Fitting a helical minibinder to ribosomal protein L11 methyltransferase

This site on the 50S ribosomal protein L11 methyltransferase from Spirochaetia asks a binder to cover a greasy surface while accommodating the charges around it. A target helix presents Trp72, Ala76, Val77, Leu79 and Ala80, with Leu35 and Pro37 on a neighboring loop. Acidic Asp38, Glu69, Asp73 and Glu271 border this patch.

Target sequence: MLRSPALLSSSYHEISLHLGQDDAQALTALLDQNLIPDLSGYYEVLYEENRPASDQTTLVLYFPVECVECRWDLEAVLLACGIESYYLDENTIEQSDYQEAYKEHYRPFVLGEGFAVVPSWFKGTEDDARFGARKRIYLDPGLAFGTGLHATSRMMVRWMENNPLDNMKVLDAGCGSGILTIAALRMGASTVLAFDVDGNAVHATNSNLDLNFENNDSVEVLKGGFELPQIMSFDADLTLANITLNVFLSAKDVVTTLPGQRLIVSGIIVEQKQDFLDAFPGWNLQSEMEDDGWLVMEFHKSA

The starting 79-residue binder, which meets the site with two helices: MKPWFNRVRRFLNRMLERLTNDPDNWDEERWDRRFEILKIAFKRLEDAKPDDFDDEEKEEYERLKDFFDLIILLYKKKR

Folding the sequences together gives this model.
Amino acid sequence: MLRSPALLSSSYHEISLHLGQDDAQALTALLDQNLIPDLSGYYEVLYEENRPASDQTTLVLYFPVECVECRWDLEAVLLACGIESYYLDENTIEQSDYQEAYKEHYRPFVLGEGFAVVPSWFKGTEDDARFGARKRIYLDPGLAFGTGLHATSRMMVRWMENNPLDNMKVLDAGCGSGILTIAALRMGASTVLAFDVDGNAVHATNSNLDLNFENNDSVEVLKGGFELPQIMSFDADLTLANITLNVFLSAKDVVTTLPGQRLIVSGIIVEQKQDFLDAFPGWNLQSEMEDDGWLVMEFHKSA
Amino acid sequence: MKPWFNRVRRFLNRMLERLTNDPDNWDEERWDRRFEILKIAFKRLEDAKPDDFDDEEKEEYERLKDFFDLIILLYKKKR
Repeated sequence: MLRSPALLSSSYHEISLHLGQDDAQALTALLDQNLIPDLSGYYEVLYEENRPASDQTTLVLYFPVECVECRWDLEAVLLACGIESYYLDENTIEQSDYQEAYKEHYRPFVLGEGFAVVPSWFKGTEDDARFGARKRIYLDPGLAFGTGLHATSRMMVRWMENNPLDNMKVLDAGCGSGILTIAALRMGASTVLAFDVDGNAVHATNSNLDLNFENNDSVEVLKGGFELPQIMSFDADLTLANITLNVFLSAKDVVTTLPGQRLIVSGIIVEQKQDFLDAFPGWNLQSEMEDDGWLVMEFHKSA
Repeated sequence: MKPWFNRVRRFLNRMLERLTNDPDNWDEERWDRRFEILKIAFKRLEDAKPDDFDDEEKEEYERLKDFFDLIILLYKKKR
């Protein structure tokens, strides 16, 4: 779920958030759910030369300069994650300084067992080549959510690694940066229909698809929600949905009518598991994974 | 646990202030997101075993939950 800079602003309100590495992973999961609509984007500082190993990290977040409540909304998400130990620095920064800082600190990394996430400026370099036979997800999130570092992205990719998608039609609900769409195609999906209510996410997904494939004839990316008529005509075999419980609940009547029998659900924290099961009694839980307080659950609809 | 209760109370007080003092200039999507965030926060607190709270903490937890339910009701009346 990506956000573009609001109104083509030349400057941004910058928050540098210093916290534990496990806490950052939990936080980015919620940030990737578009819980702060004013968030223009963020990145994690993955690289600093000569830095010793640490359980601490830095997230750098950007908001429009006119957003007076953005710190409050960020602290609400921190509260929701149960994060009590953190430190914030605030600043105003020019758009050019953001682009330089982002590229300096974002580096390729391993995702799941057999994937590597590689920003576009590393494509074809030695840093790309060192990942060997791993499947590539070329991802240029810009100010985007969905960098691939989050536990839900890791678990969803690991599920696909263990459950090849050869010749499947896949629905990607809440596509964000497009990371699950790209992973599904790499795992053999014949076609993907991806959608997000955020037009910036749709744009980012299309841009990232272009980084990965010579043509996108097997994928369609739409702006909208579960009400899109194309969902029924697409008639997916499998739905991937990394969205929050409240999004599932607000669309409950439509979500229960989705085509296909298999759903892989994430964006649900372990504390919400029973509430989710109670809300969707016609969905039969087949398997689950837990990482860092988050769940991925596989459901079959035909009870 | 004490810092958690103070943070939640402060956040709920600010939500109430905004709902009562600026009712016609309200972004429905932003408020829907804020309620999603708080529901997650309360669920996490419930699952952290409130039975480990002392009596004062148990009372505060229930007061905060009642306060959150009130704010939800007020927001739904505006919609």

All structures and binding effects here are predicted by computer, not measured. Each trial alters the best design so far, called the baseline.

Trial 1 is Ile37Val, predicted to gain affinity. Binder position 37, in helix 2, rests against target Leu35, Ala76 and Val77 with either side chain. Valine may fit this hydrophobic spot more comfortably, though the unchanged partners leave the gain unexplained. Val37 joins the baseline.

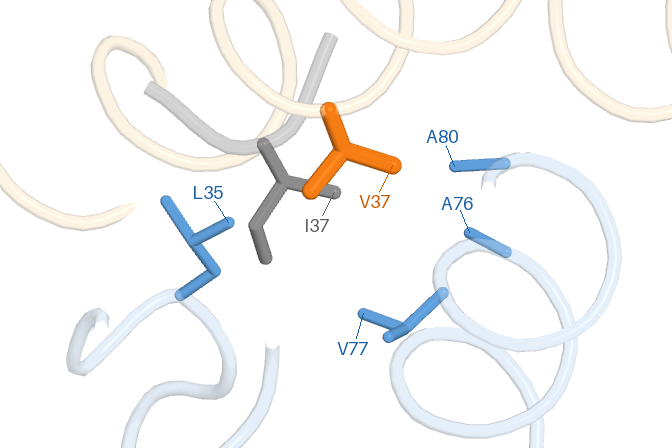
Ile37Val beside target Leu35, Ala76 and Val77, with the old side chain gray, the new one orange and the target's residues blue. Each close-up shows one of several predicted models, with close polar atoms joined by dashes; the text goes by what most predictions agree on, which may be fewer bonds.

Trial 2, Arg33Tyr, is predicted to bind worse than the baseline. The helix 2 arginine lies along target Asn34, Leu35 and Pro37 and hydrogen-bonds to the Asn34 backbone. Tyrosine trades Asn34 for target Ile36 and Asp73, bonding to the latter's backbone, while binder Arg44 loses its hydrogen bond to target Ala80. The new contacts seem not to repay these losses and the missing charge. Arg33 stays.

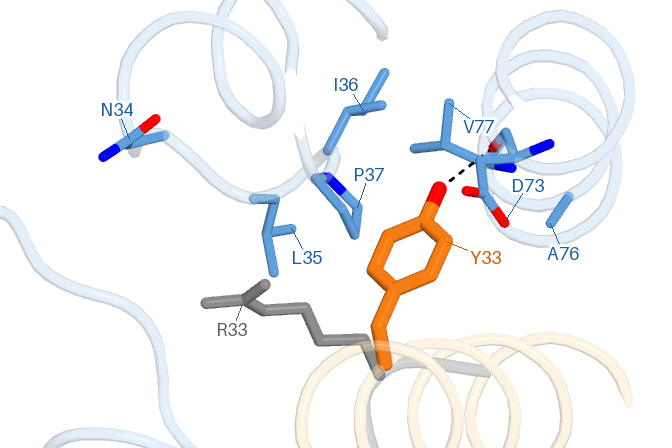
Arg33Tyr with target Asn34, Leu35, Ile36, Pro37 and Asp73.

In trial 3, swapping in Glu36Met is expected to leave an equally good binder. Both side chains touch target Leu35 from helix 2, but methionine gives up a hydrogen bond to target Gln272, which apparently adds little. The baseline keeps Glu36.

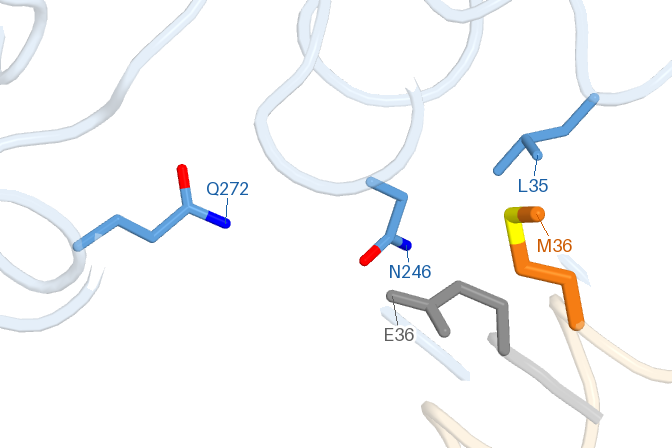
Glu36Met with target Leu35, Asn246 and Gln272.

In trial 4, the binder bearing Arg18Gln/Ala41Thr/Arg44Glu is predicted to stick far worse, and the change is dropped. No reliable bound structure emerges. In the baseline, binder Arg18 and Arg44 form salt bridges with target Glu69 and Glu271, and binder Ala41 meets target Ala80. Removing two positive charges and placing an acid near Glu271 could be costly, but no single substitution can be blamed.

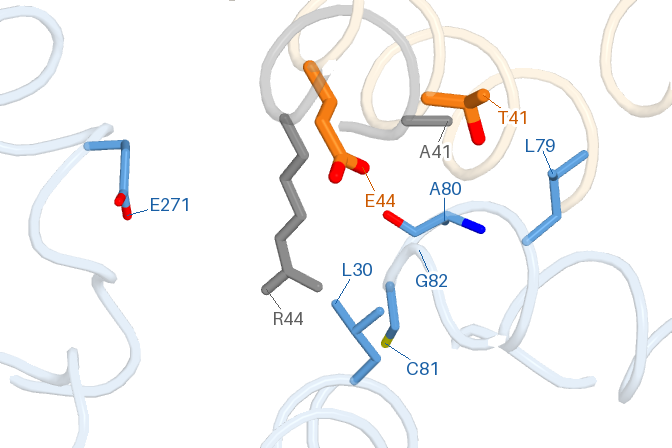
Ala41Thr and Arg44Glu with target Leu79, Ala80, Cys81 and Glu271.

Trial 5, Arg34His, greatly destabilizes the modelled complex. From helix 2, the arginine bridges target Glu69 and Asp73 and leans on target Trp72. Histidine is shorter and mostly neutral, so it probably cannot serve both acids, although its placement is too uncertain to inspect. Arg34 stays.

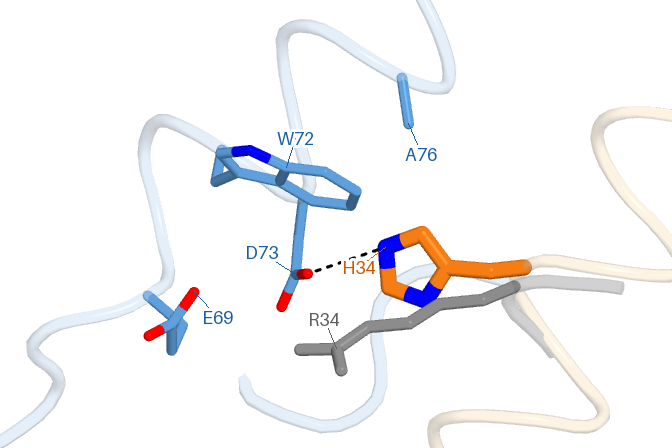
Arg34His with target Glu69, Trp72 and Asp73.

With Arg7Gln/Val37Ala/Arg44Gly in place for trial 6, the binder is predicted to fall far short of the baseline, and no dependable docking is found. Binder Arg7, in helix 1, had touched target Leu79 and hydrogen-bonded to the target's Ile83 backbone. The change also shrinks the hydrophobic contact at binder position 37 and swaps the Arg44 salt bridge for helix-weakening glycine. Any of these may contribute, and none is kept.

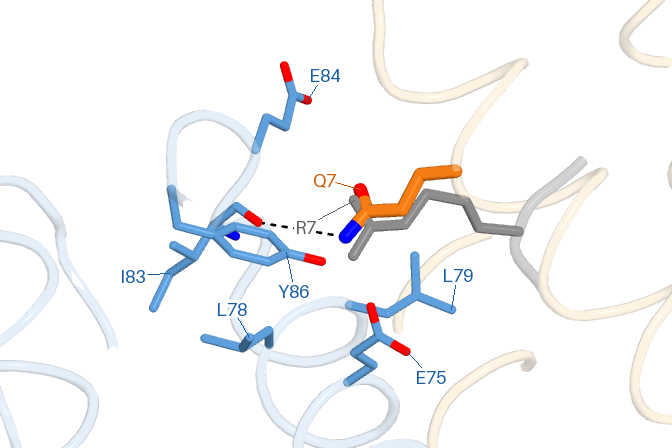
Arg7Gln with target Leu79, Ile83 and Glu84.

Trial 7, Val37Gln, brings a large predicted loss of affinity, with no trustworthy structure of the complex. Target Leu35, Ala76 and Val77 suit valine or isoleucine, but their side chains offer an amide no hydrogen bonds. The cost of burying a polar group is a plausible cause. Val37 remains.

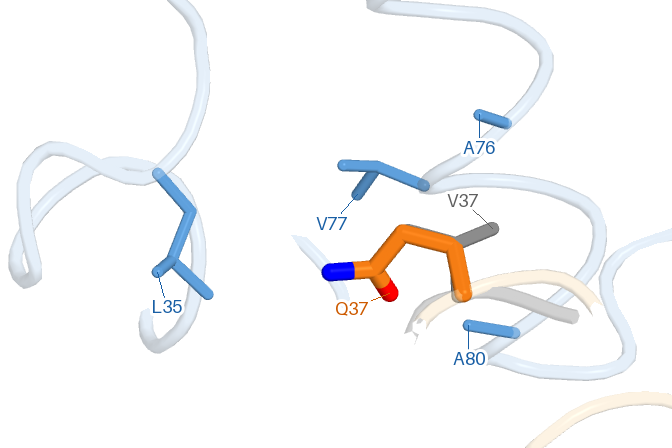
Val37Gln with target Leu35, Ala76, Val77 and Ala80.

Trial 8, Arg33Met, is computed to bind far worse than the baseline, and its position on the target is unresolved. Methionine could in principle cover target Leu35 and Pro37, but it lacks arginine's charge and its bond to the target's Asn34 backbone. Together with tyrosine, this suggests a preference for a cation near this acidic surface. The change is discarded.

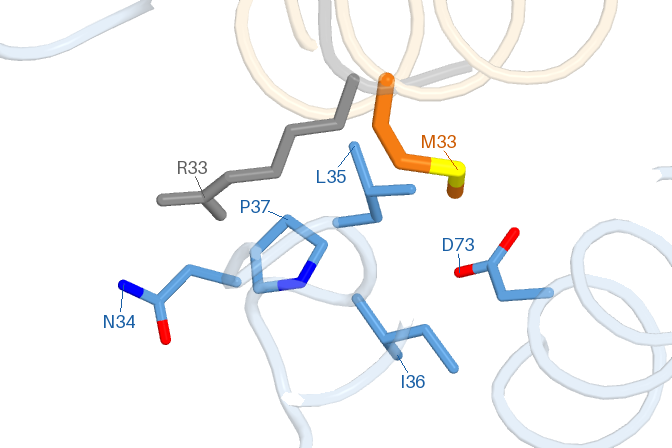
Arg33Met with target Asn34, Leu35, Pro37 and Asp73.

In trial 9, introducing Ala41Ile is expected to make a stronger binder. From helix 2, alanine reaches only target Ala80, whereas isoleucine also reaches target Leu79, probably burying more nonpolar surface. Binder Arg33 adds a hydrogen bond to target Asn34, and binder Arg44 now touches target Gly82. Ile41 is carried forward.

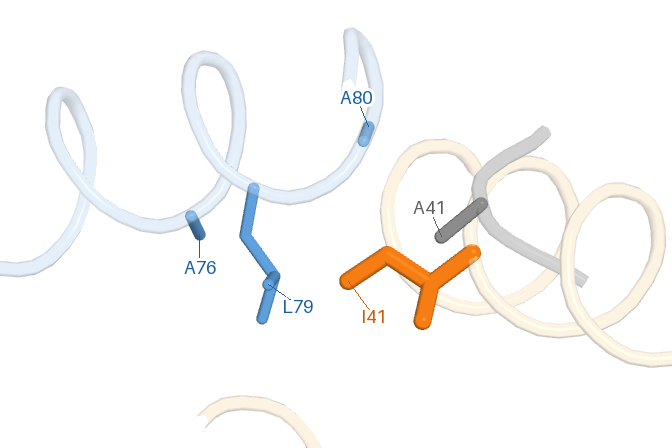
Ala41Ile with target Ala76, Leu79 and Ala80.

In trial 10, the binder bearing Arg18Lys is predicted to hold on about as well as the baseline. Lysine keeps the salt bridge from helix 1 to target Glu69, and losing arginine's additional packing there seems to matter little. Arg18 stays.

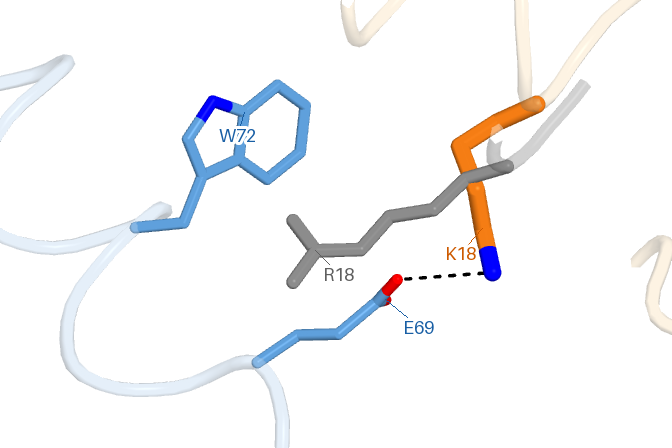
Arg18Lys with target Glu69 and Trp72.

Trial 11, Arg14Lys/Ile40Leu/Arg44Tyr, leaves the modelled complex about as stable. Binder Lys14 rests on target Trp72 as arginine did. Leu40 keeps target Leu30 but loses Ala80, while Tyr44 adds target Cys81 to the Gly82 contact. Binder Trp4 and Arg7 also pick up target Glu84 and Tyr86, respectively. Gains and losses may cancel, and the baseline stands.

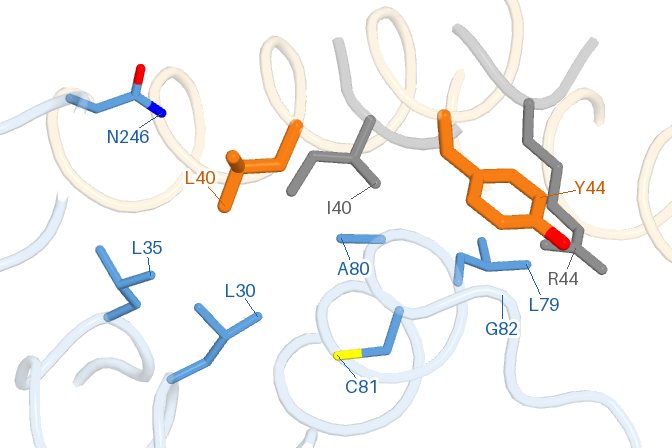
Ile40Leu and Arg44Tyr with target Leu30, Ala80, Cys81 and Gly82.

With Phe11Tyr/Arg30Lys/Arg33Lys in trial 12, the binder is predicted to outperform the baseline. In helix 1, the ring at position 11 shifts from target Trp72 to Leu79, keeping Ala76. Binder Lys30 preserves the contact with target Pro37 and the salt bridge to Asp38. Binder Lys33 retains target Leu35 and Pro37 but lets go of Asn34, suggesting that charge matters more here than that hydrogen bond. The contacts do not single out a source of the gain, and all three enter the baseline.

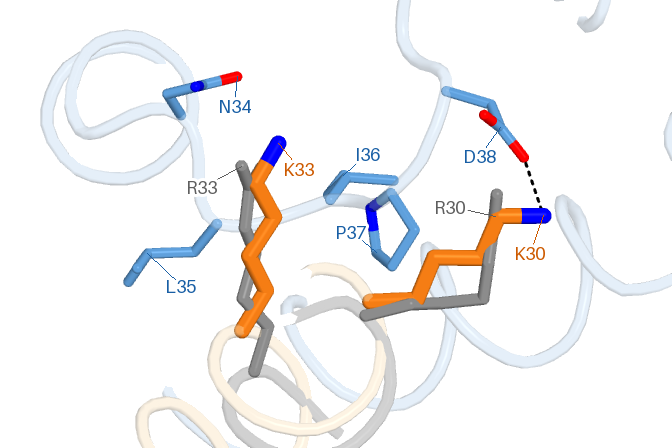
Arg30Lys and Arg33Lys with target Asn34, Leu35, Pro37 and Asp38.

Trial 13, Glu36Gln, yields essentially no change in predicted affinity. Like the glutamate in this baseline, glutamine touches target Leu35 and hydrogen-bonds to target Asn246, so the charge appears dispensable. Glu36 is retained.

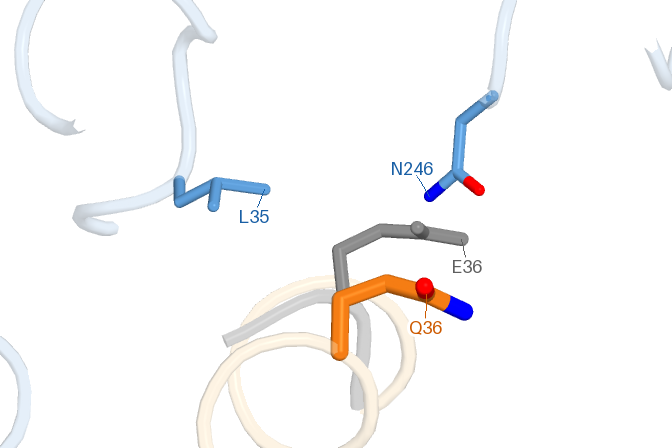
Glu36Gln with target Leu35 and Asn246.

Trial 14, Arg18Trp, is predicted to bind about as well as the baseline. The salt bridge to target Glu69 gives way to packing against Glu69 and Trp72, which may compensate. Elsewhere, binder Trp4 loses a hydrogen bond and Tyr11 a contact with target Leu79, while binder Ile41 gains target Ala76. The change is not adopted.

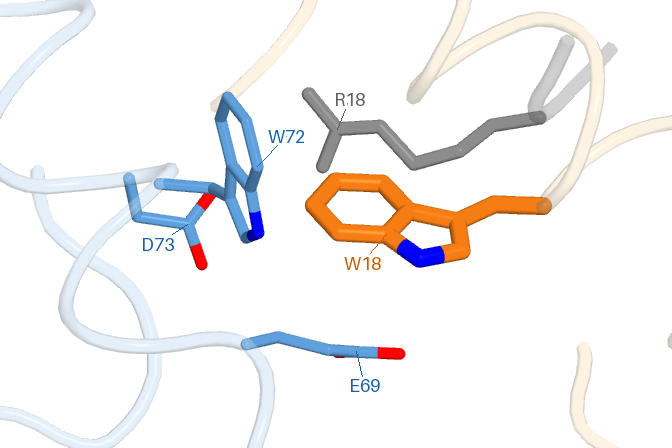
Arg18Trp with target Glu69, Trp72 and Asp73.

In trial 15, substituting Glu36Ser is expected to give a comparable binder. Serine loses the bond to target Asn246 and only grazes target Leu35. With methionine and glutamine also tolerated, this position seems to bear little load. The baseline is unchanged.

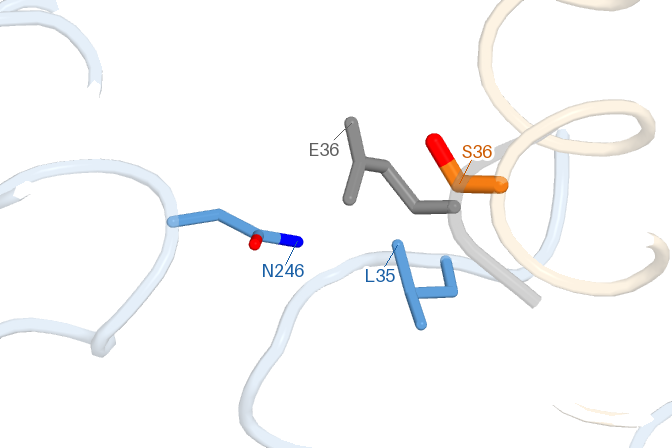
Glu36Ser with target Leu35 and Asn246.

In trial 16, the binder bearing Lys39Gly/Ile40Val/Ile41Val is predicted to stick worse than the baseline. Glycine forfeits lysine's hydrogen bond to target Asn246 and may loosen helix 2. Both valines keep their predecessors' partners, but binder Trp4 and Tyr11 lose contact with target Leu79. New hydrogen bonds elsewhere, including binder Tyr11 to target Asp73, apparently do not compensate. The causes cannot be separated, and the change is dropped.

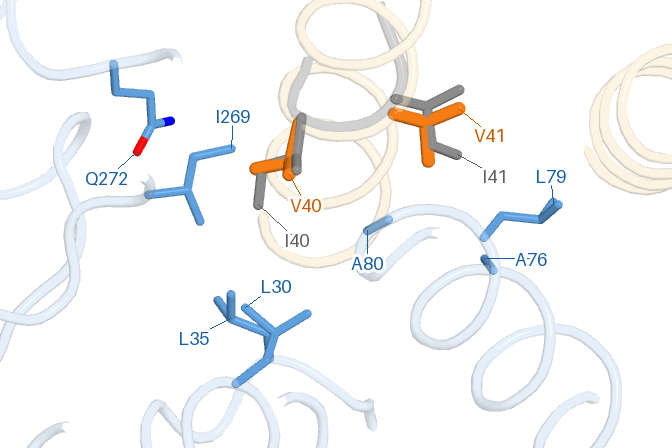
Ile40Val and Ile41Val with target Leu30, Leu79 and Ala80.

The best design is the one from trial 12, carrying Phe11Tyr/Arg30Lys/Arg33Lys/Ile37Val/Ala41Ile. It has a confidently modelled interface and is predicted to bind far better than the start.

Its sequence: MKPWFNRVRRYLNRMLERLTNDPDNWDEEKWDKRFEVLKIIFKRLEDAKPDDFDDEEKEEYERLKDFFDLIILLYKKKR

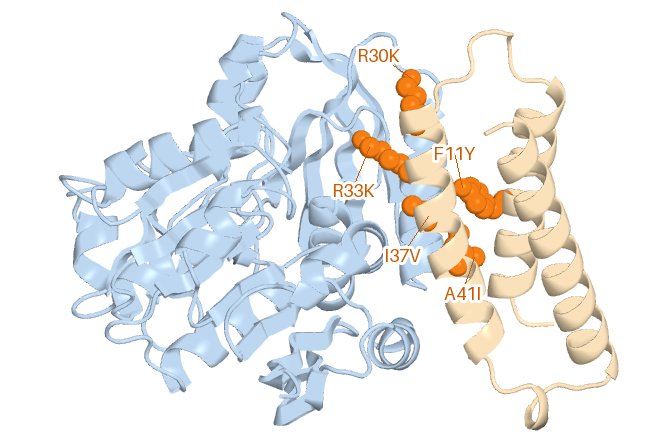
The final complex, with the target pale blue, the binder pale orange and side chains that differ from the start as orange spheres.

The predictions favor a fitted hydrophobic center with positive charges around it. On the binder, position 37 does best with compact, nonpolar valine against target Leu35, Ala76 and Val77, and position 41 with isoleucine across target Leu79 and Ala80. Binder Trp4, Arg7, Val8 and Tyr11 also cover target Leu79, though none was tested alone. Around this center, the models favor binder Arg34 for target Glu69 and Asp73, arginine or lysine at 33 along the target's Leu35 loop, and either cation at 30 facing target Asp38.

Binder position 36 tolerates varied side chains, and 18 accepts lysine or tryptophan. Position 44 takes tyrosine in one combination, while glutamate and glycine appear there only in combinations with much weaker predicted binding. The clearest things to avoid, by these predictions, are glutamine at 37, histidine at 34 and an uncharged side chain at 33.